Client: My target is an antitoxin: MKRIEINKYIVADPQVCHGKPTFVGTRVMVWQVLEMLSAGESSKQIMEAFSSLTERHIKAALDYASSITREGYVVINPKIQVPA

The starting binder is an antibody Fv: VH: QVQLQESGPGLVKPSETLSLTCTVSGGSVSSSLYDWGWIRQPPGKGLEWIGSIDYNGDAYYNPSLKSRVTISVDTSKNQFSLKMNSMTAADTAVYYCAREGGLYDSSGTYTTADVIDYWGQGTLVTVSS VL: QSALTQPPSVSGAPGQRVAISCTGSSANIGGDLSVHWYQQLPRTAPKLLIYGNSNRPSGVPDRFSGSQSGTSASLVITGLQPEDEADYFCQSLDTKLQAYVFGTGTKVTVL

Here is the predicted structure of the unmutated complex.
């Protein structure tokens, strides 16, 4: 698996969190932030939980999710479907 | 290599609007890997970040300037621009455009997202009646 | 606007070591945020010197080094040379302001 720079704030590095998308320079996975947002947590609550993140990082997570879903759905594992 | 070039008037009258453009060559303002920023330096003084714009056209501003600044991007010309209203003598400065992004560390990890790795040469803007 | 505090000037003879401090707060340097350093030669634009606290971009000599501890960072120049005479600025993100903040700047003089 190769390292992929997804955008300014997000990278998939095989040596970090098994290659799951993380915020650059951290071990915080993008899916963790997206789940907090879907649970109704505010940007302030997310930044309190992950002090290395800013509103720009949270926006970048949404931009990434938007980009993926604009091209259709992604099947990462045929036995498990990842919600858009 | 990426190059940034500021253009615009060097003289602005008090209360009028500054308009500057940065032309990017050797790279693309549409890249999701970078934000594009404006930074200023009053003569003999330090650096102040004005604001930045991402590839989607969403801008972020220094809170101290937010009320009078607009940054925009024109992907067809590979340019981004600064508009600053209500100029005063205190706004006299060298204005730089800049690229903001990440770099690899010595271990080969892409670890920083907020580095200013390329700067324009700067353009002096004087506010004078 | 918050700024990171730097000494206004430091000086040294050729071959000596100088250090430049950069002092911030828990909203920036002390908040797990990286410090970057820029060198500004007279009448030129700043140039990236150190990023991510301690990394050197290609072309920057190894006599330049950076470190961070607590709410402070330090740039060290060993083997000081005449061409090192310049202004040096630190920079960090400030999460309270949601803004980049720069240090007040340090002029390095080579005696």
């Amino acid at each position: 698996m190769k390292r992929i720079e997804i955008n300014k704030y997000i990278v998939a590095d095989p040596q970090v969190c098994h290659g799951k998308p993380t915020f650059v320079g951290t071990r915080v996975m993008v899916w963790q932030v997206l789940e907090m947002l879907s649970a109704g947590e505010s940007s302030k609550q997310i930044m309190e939980a992950f002090s290395s993140l800013t509103e720009r990082h949270i926006k970048a997570a949404l931009d990434y999710a938007s980009s993926i879903t604009r091209e259709g759905y992604v099947v990462i594992n045929p036995k498990i479907q990842v919600p858009a | 290599q990426v190059q940034l070039q500021e253009s615009g008037p060097g003289l602005v009258k008090p209360s009028e609007t500054l308009s500057l453009t940065c032309t990017v060559s050797g790279g693309s303002v549409s890249s999701s890997l970078y934000d594009w920023g404006w930074i200023r330096q009053p003569p003999g003084k330090g650096l102040e970040w004005i604001g930045s714009i991402d590839y989607n056209g969403d801008a972020y501003y220094n809170p101290s300037l937010k009320s009078r600044v607009t940054i925009s991007v024109d992907t067809s010309k590979n340019q981004f621009s600064l508009k600053m209203n209500s100029m005063t003598a205190a706004d006299t400065a060298v204005y730089y455009c800049a690229r903001e992004g990440g770099l690899y560390d010595s271990s080969g990890t892409y670890t920083t997202a907020d580095v200013i790795d390329y700067w324009g040469q700067g353009t002096l803007v004087t506010v004078s009646s | 606007q918050s700024a990171l505090t730097q000494p206004p000037s430091v000086s040294g003879a050729p071959g000596q070591r100088v250090a430049i401090s950069c002092t911030g707060s828990s909203a920036n340097i002390g908040g797990d945020l990286s410090v970057h350093w820029y060198q500004q030669l007279p009448r030129t634009a700043p140039k990236l010197l150190i990023y991510g606290n301690s990394n050197r971009p290609s072309g920057v000599p190894d006599r330049f080094s950076g470190s961070q501890s607590g709410t402070s960072a330090s740039l060290v120049i060993t083997g000081l040379q005449p061409e090192d005479e310049a202004d040096y600025f630190c920079q960090s993100l400030d999460t309270k302001l949601q803004a980049y903040v720069f240090g007040t700047g340090t002029k390095v003089t080579v005696l």

How does it sit?

Consultant: Numbering runs sequentially along each chain; HC and LC mark the binder's heavy and light chains, and unprefixed residues are the target's. The first and third HC loops cover the region from Arg3 to Val11, the second faces the helix bearing Arg56, Lys59 and Asp63, and the third LC loop meets Thr54 and Glu55. All structures and outcomes here are computed, with no experimental confirmation.

Client: What do HC Ser32Gln, HC Tyr34Arg and HC Thr109Lys do together?

Consultant: The serine touches Asn7 and hydrogen-bonds to the Ile6 and Lys8 backbones; the other two only graze the target. This mutant is a better predicted binder and becomes the baseline. Glutamine keeps both bonds, the new positive side chains stay peripheral, and the LC gains contacts with Thr26 and Ser52. No single mutation can take the credit.

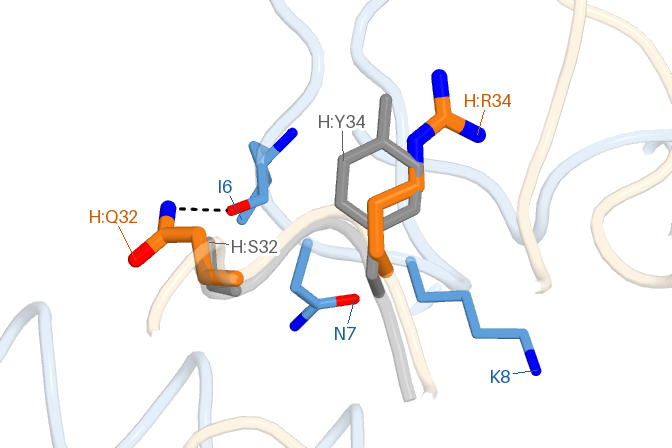
HC Ser32Gln and HC Tyr34Arg near Ile6, Asn7 and Lys8, with old side chains gray, new ones orange and target residues blue. Here and below, any dashes link polar atoms that lie close in one sampled model; the text follows the consensus of the predictions, so the two can differ.

Client: And HC Tyr60Leu?

Consultant: In the baseline, this tyrosine hydrogen-bonds to Lys8 and Tyr9 and leans on Arg56. The mutant is less likely to bind, by the model. Leucine still reaches Arg56 but has no hydroxyl for those bonds, which probably explains the drop.

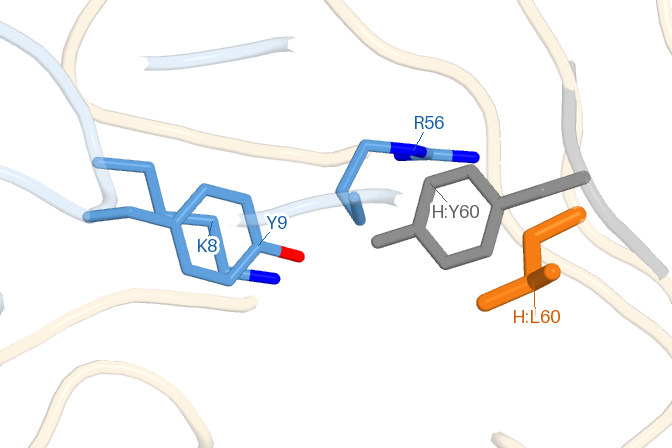
HC Tyr60Leu beside Lys8, Tyr9 and Arg56.

Client: What about HC Ala113Leu?

Consultant: The alanine, in the third loop, nestles against Lys8, Tyr9 and Val24. Leucine makes a far poorer predicted binder. No reliable pose emerges, perhaps because the space fits only a small side chain.

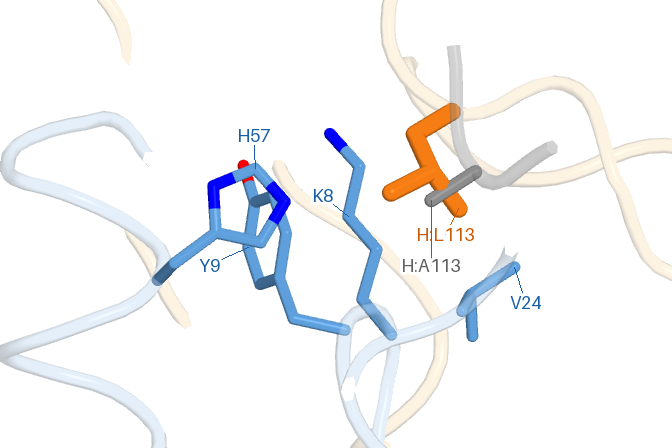
HC Ala113Leu with Lys8, Tyr9, Val24 and His57.

Client: Suppose HC Glu100Asp is paired with LC Tyr100Leu.

Consultant: Both original residues engage Lys8, the glutamate by a salt bridge and the tyrosine by a hydrogen bond. By the model, this mutant is more likely to bind, so it is the new baseline. Leucine makes no consistent contact, but aspartate keeps the bridge and HC Asp114 adds another to Lys8. The smaller side chains may let the acids gather around that lysine.

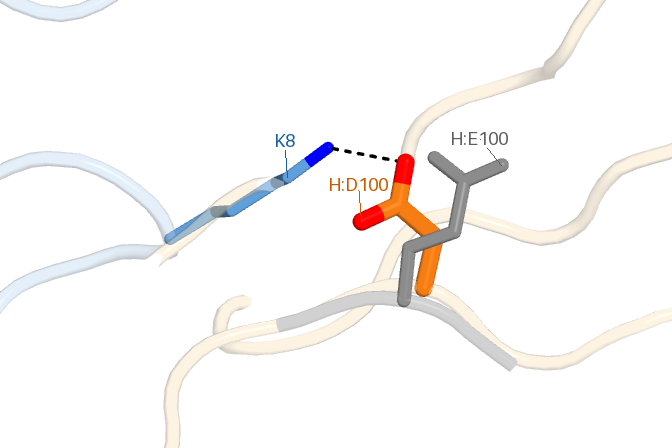
HC Glu100Asp next to Lys8.

Client: How do HC Tyr104Leu and HC Gly108Met fare?

Consultant: The tyrosine lies against Arg3 and Glu5, hydrogen-bonding to the latter, while the glycine backbone bonds to Arg3. The pair yields a poorer predicted binder. Leucine merely brushes Glu5 and methionine Arg3, so either could be loosening the loop's hold.

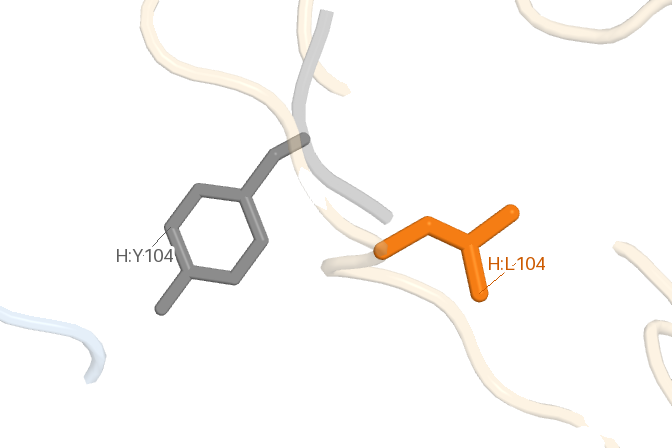
HC Tyr104Leu, with the old binder overlaid on the new pose and no target residue close enough to draw.

Client: What happens with HC Asp35Thr?

Consultant: This first-loop aspartate presses against Lys8 in a salt bridge. The mutant is far less likely to bind, by the model, and cannot be placed with confidence. Neutral threonine presumably cannot stand in for the negative charge.

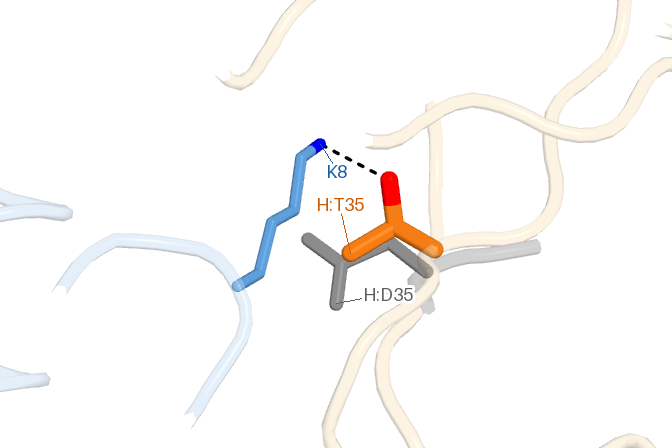
HC Asp35Thr beside Lys8.

Client: And HC Leu33Arg with HC Thr112Met?

Consultant: The leucine rests on Glu5 and Asn7; the threonine skims Val24. The result is a poorer predicted binder. Arginine forms a salt bridge with Glu5 but gives up Asn7, methionine stays marginal, and HC Asn56 loses its bond to Asp63. The new bridge apparently does not repay those losses.

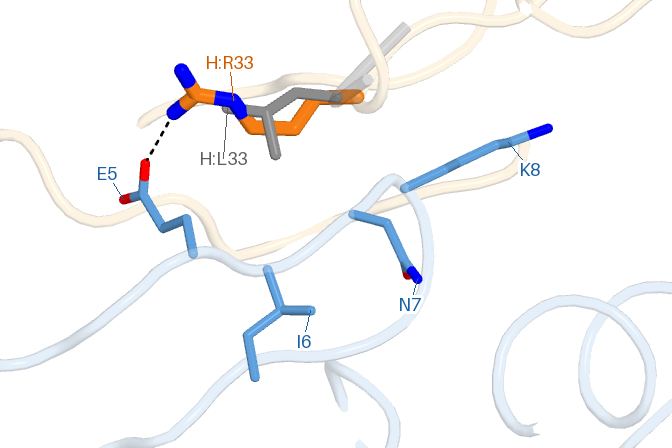
HC Leu33Arg along Glu5, Ile6, Asn7 and Lys8.

Client: What does HC Asp100Trp do?

Consultant: That aspartate is one of the acids paired with Lys8. With tryptophan, the model finds binding far less likely and offers no dependable pose. Lost charge and added bulk are both plausible causes.

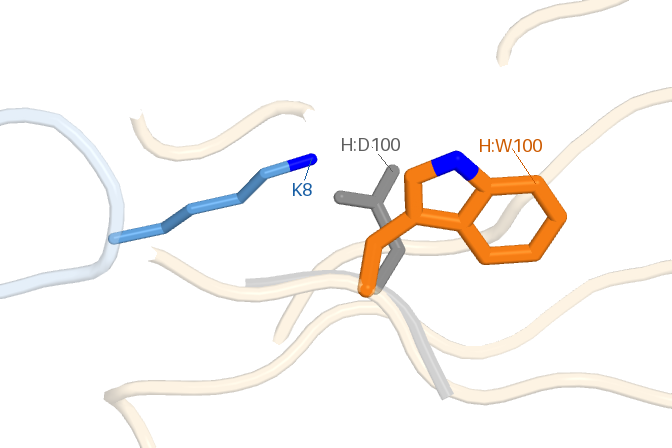
HC Asp100Trp near Lys8, with the mutant overlaid on the earlier pose.

Client: How about HC Asp114Thr?

Consultant: Besides bridging to Lys8, this aspartate touches Tyr9 and hydrogen-bonds to it. The mutant is a much poorer predicted binder. Threonine hardly reaches Lys8 and loses Tyr9, and new contacts between HC Tyr55 and Asp63 seem too little to compensate.

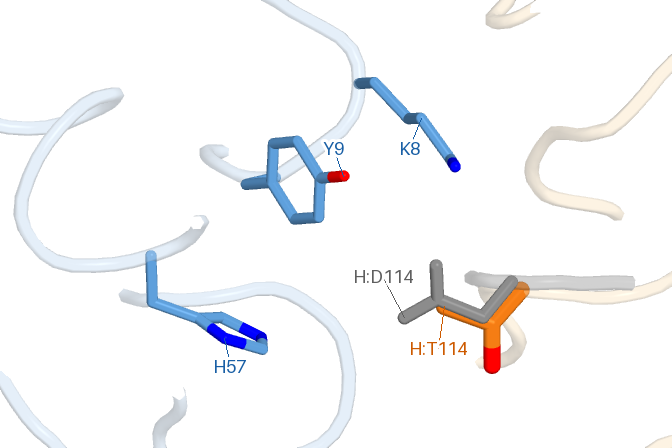
HC Asp114Thr with Lys8, Tyr9 and His57.

Client: And HC Thr111Gly?

Consultant: The threonine makes only glancing contact with the target loop at Val24 and Gly25. Glycine gives a better predicted binder, which becomes the baseline. Its backbone hydrogen-bonds to that of Gly25, possibly because losing the side chain allows a closer approach. HC Tyr104 also trades its Glu5 hydrogen bond for packing against Val11 and Val24, while HC Tyr110 leaves Glu5 and Val24.

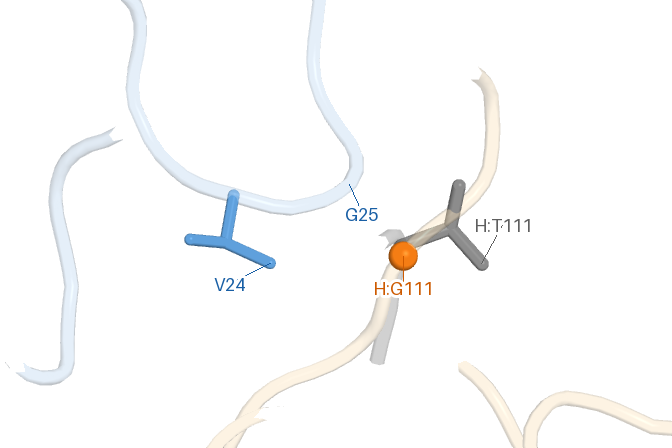
HC Thr111Gly beside Val24 and Gly25.

Client: What comes of HC Asp35Tyr plus LC Gln98Ala?

Consultant: The aspartate pairs with Lys8; the glutamine lies against Thr54 and Glu55 and bonds to the Glu55 backbone. By the model, binding is far less likely. There is no trustworthy pose to inspect, though the earlier HC Asp35Thr result suggests that removing the acid could be enough.

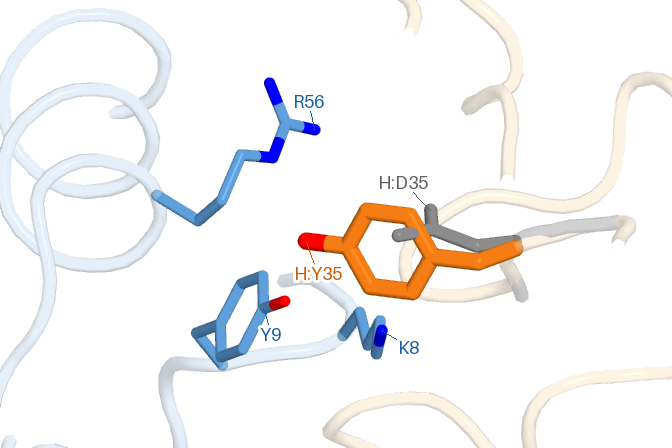
HC Asp35Tyr near Lys8, Tyr9 and Arg56, with the mutant overlaid on the earlier pose.

Client: What about LC Gln98Glu alone?

Consultant: This replaces the same glutamine at Thr54 and Glu55. The mutant is more likely to bind, by the model, and takes over as the baseline. Glutamate preserves the packing and backbone bond while bringing a like charge near Glu55, so the contacts do not explain the gain.

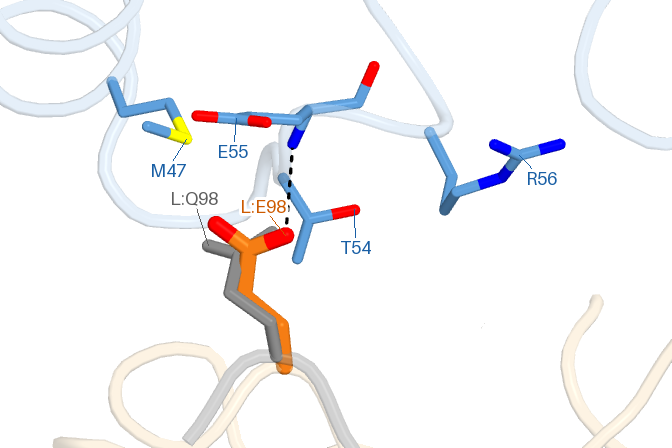
LC Gln98Glu among Met47, Thr54, Glu55 and Arg56.

Client: Suppose HC Gly102Arg, HC Tyr104Val and LC Leu93Gln come together.

Consultant: The glycine grazes Lys8, the tyrosine spans Arg3, Glu5, Val11 and Val24, and the leucine meets Thr54. This combination is a far poorer predicted binder. Arginine bridges to Glu5 but approaches positive Arg3, valine retains little contact, and glutamine adds a bond to Arg56. Repulsion or lost aromatic packing may outweigh the new bonds.

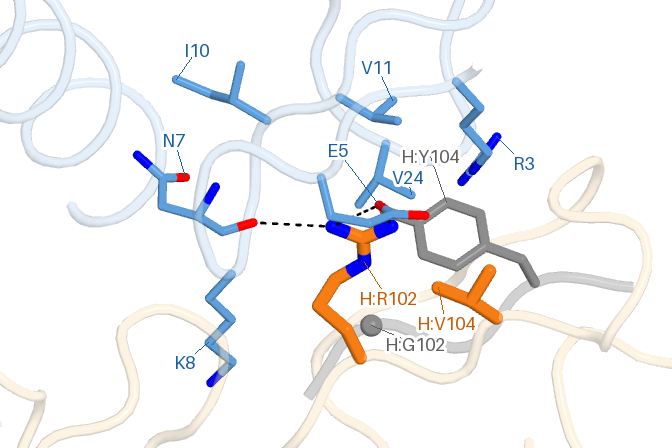
HC Gly102Arg and HC Tyr104Val with target residues including Arg3, Glu5, Lys8 and Val24.

Client: And HC Asp100Glu with HC Tyr104Glu?

Consultant: The aspartate bridges to Lys8, and the tyrosine covers the patch just described. Binding becomes much less likely, by the model. HC Glu100 keeps the bridge, but HC Asp114 loses Lys8 and Tyr9, and HC Glu104 finds no stable partner. Either mutation could be responsible.

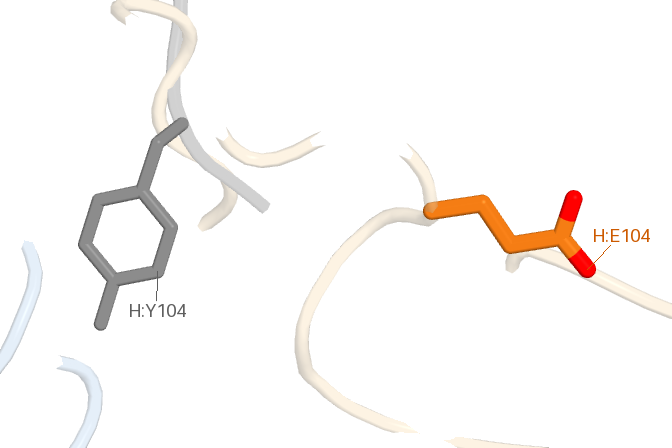
HC Tyr104Glu, with the old binder superimposed on the new pose and no target residue within drawing range.

Client: What if HC Tyr104Glu accompanies LC Glu98Asp instead?

Consultant: The tyrosine covers that same patch, while the LC glutamate holds Thr54 and Glu55. This mutant is a far poorer predicted binder. The shorter aspartate swaps those contacts for a salt bridge with Arg56, and HC Glu104 again sits idle. An acid probably suits neither the target's valines nor Glu5, though its effect is not isolated.

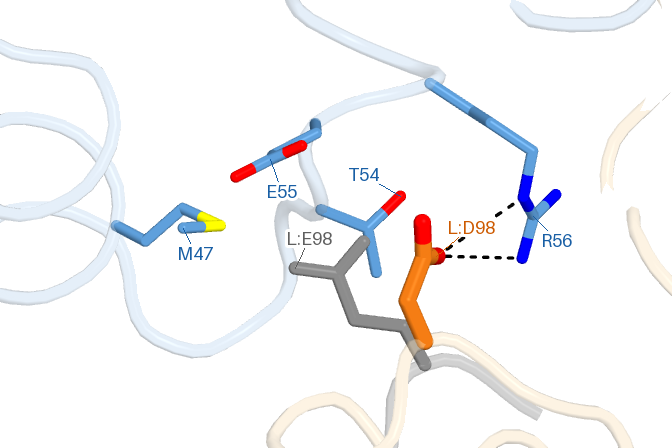
LC Glu98Asp among Met47, Thr54, Glu55 and Arg56.

Client: Which design comes out best?

Consultant: The one carrying HC Ser32Gln, HC Tyr34Arg, HC Glu100Asp, HC Thr109Lys, HC Thr111Gly, LC Gln98Glu and LC Tyr100Leu. It has a confidently modelled interface and is a far better predicted binder than the start.

Its sequence is: VH: QVQLQESGPGLVKPSETLSLTCTVSGGSVSSQLRDWGWIRQPPGKGLEWIGSIDYNGDAYYNPSLKSRVTISVDTSKNQFSLKMNSMTAADTAVYYCARDGGLYDSSGKYGTADVIDYWGQGTLVTVSS VL: QSALTQPPSVSGAPGQRVAISCTGSSANIGGDLSVHWYQQLPRTAPKLLIYGNSNRPSGVPDRFSGSQSGTSASLVITGLQPEDEADYFCQSLDTKLEALVFGTGTKVTVL

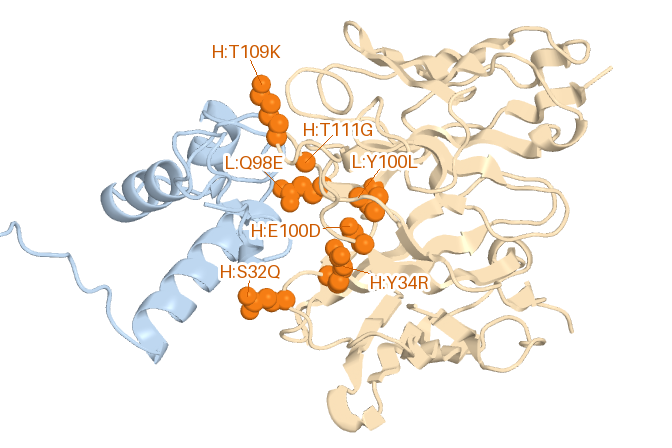
The whole final complex, with the target pale blue, the binder pale orange and changed side chains as orange spheres.

Client: So what does this target want from a binder?

Consultant: The predictions favor acids around Lys8, namely HC Asp35, HC Asp100 and HC Asp114, supported by a hydrogen bond from HC Tyr60. They favor small residues where the third loop comes close, with HC Ala113 at Tyr9 and HC Gly111 at Gly25, and they prefer LC Glu98 against Thr54 and Glu55. Aromatic HC Tyr104 and nonpolar HC Leu33 also look worth keeping, although that evidence comes only from combined mutations. Avoid neutralizing the acids around Lys8, adding bulk at HC position 113, or giving up established packing for a new salt bridge.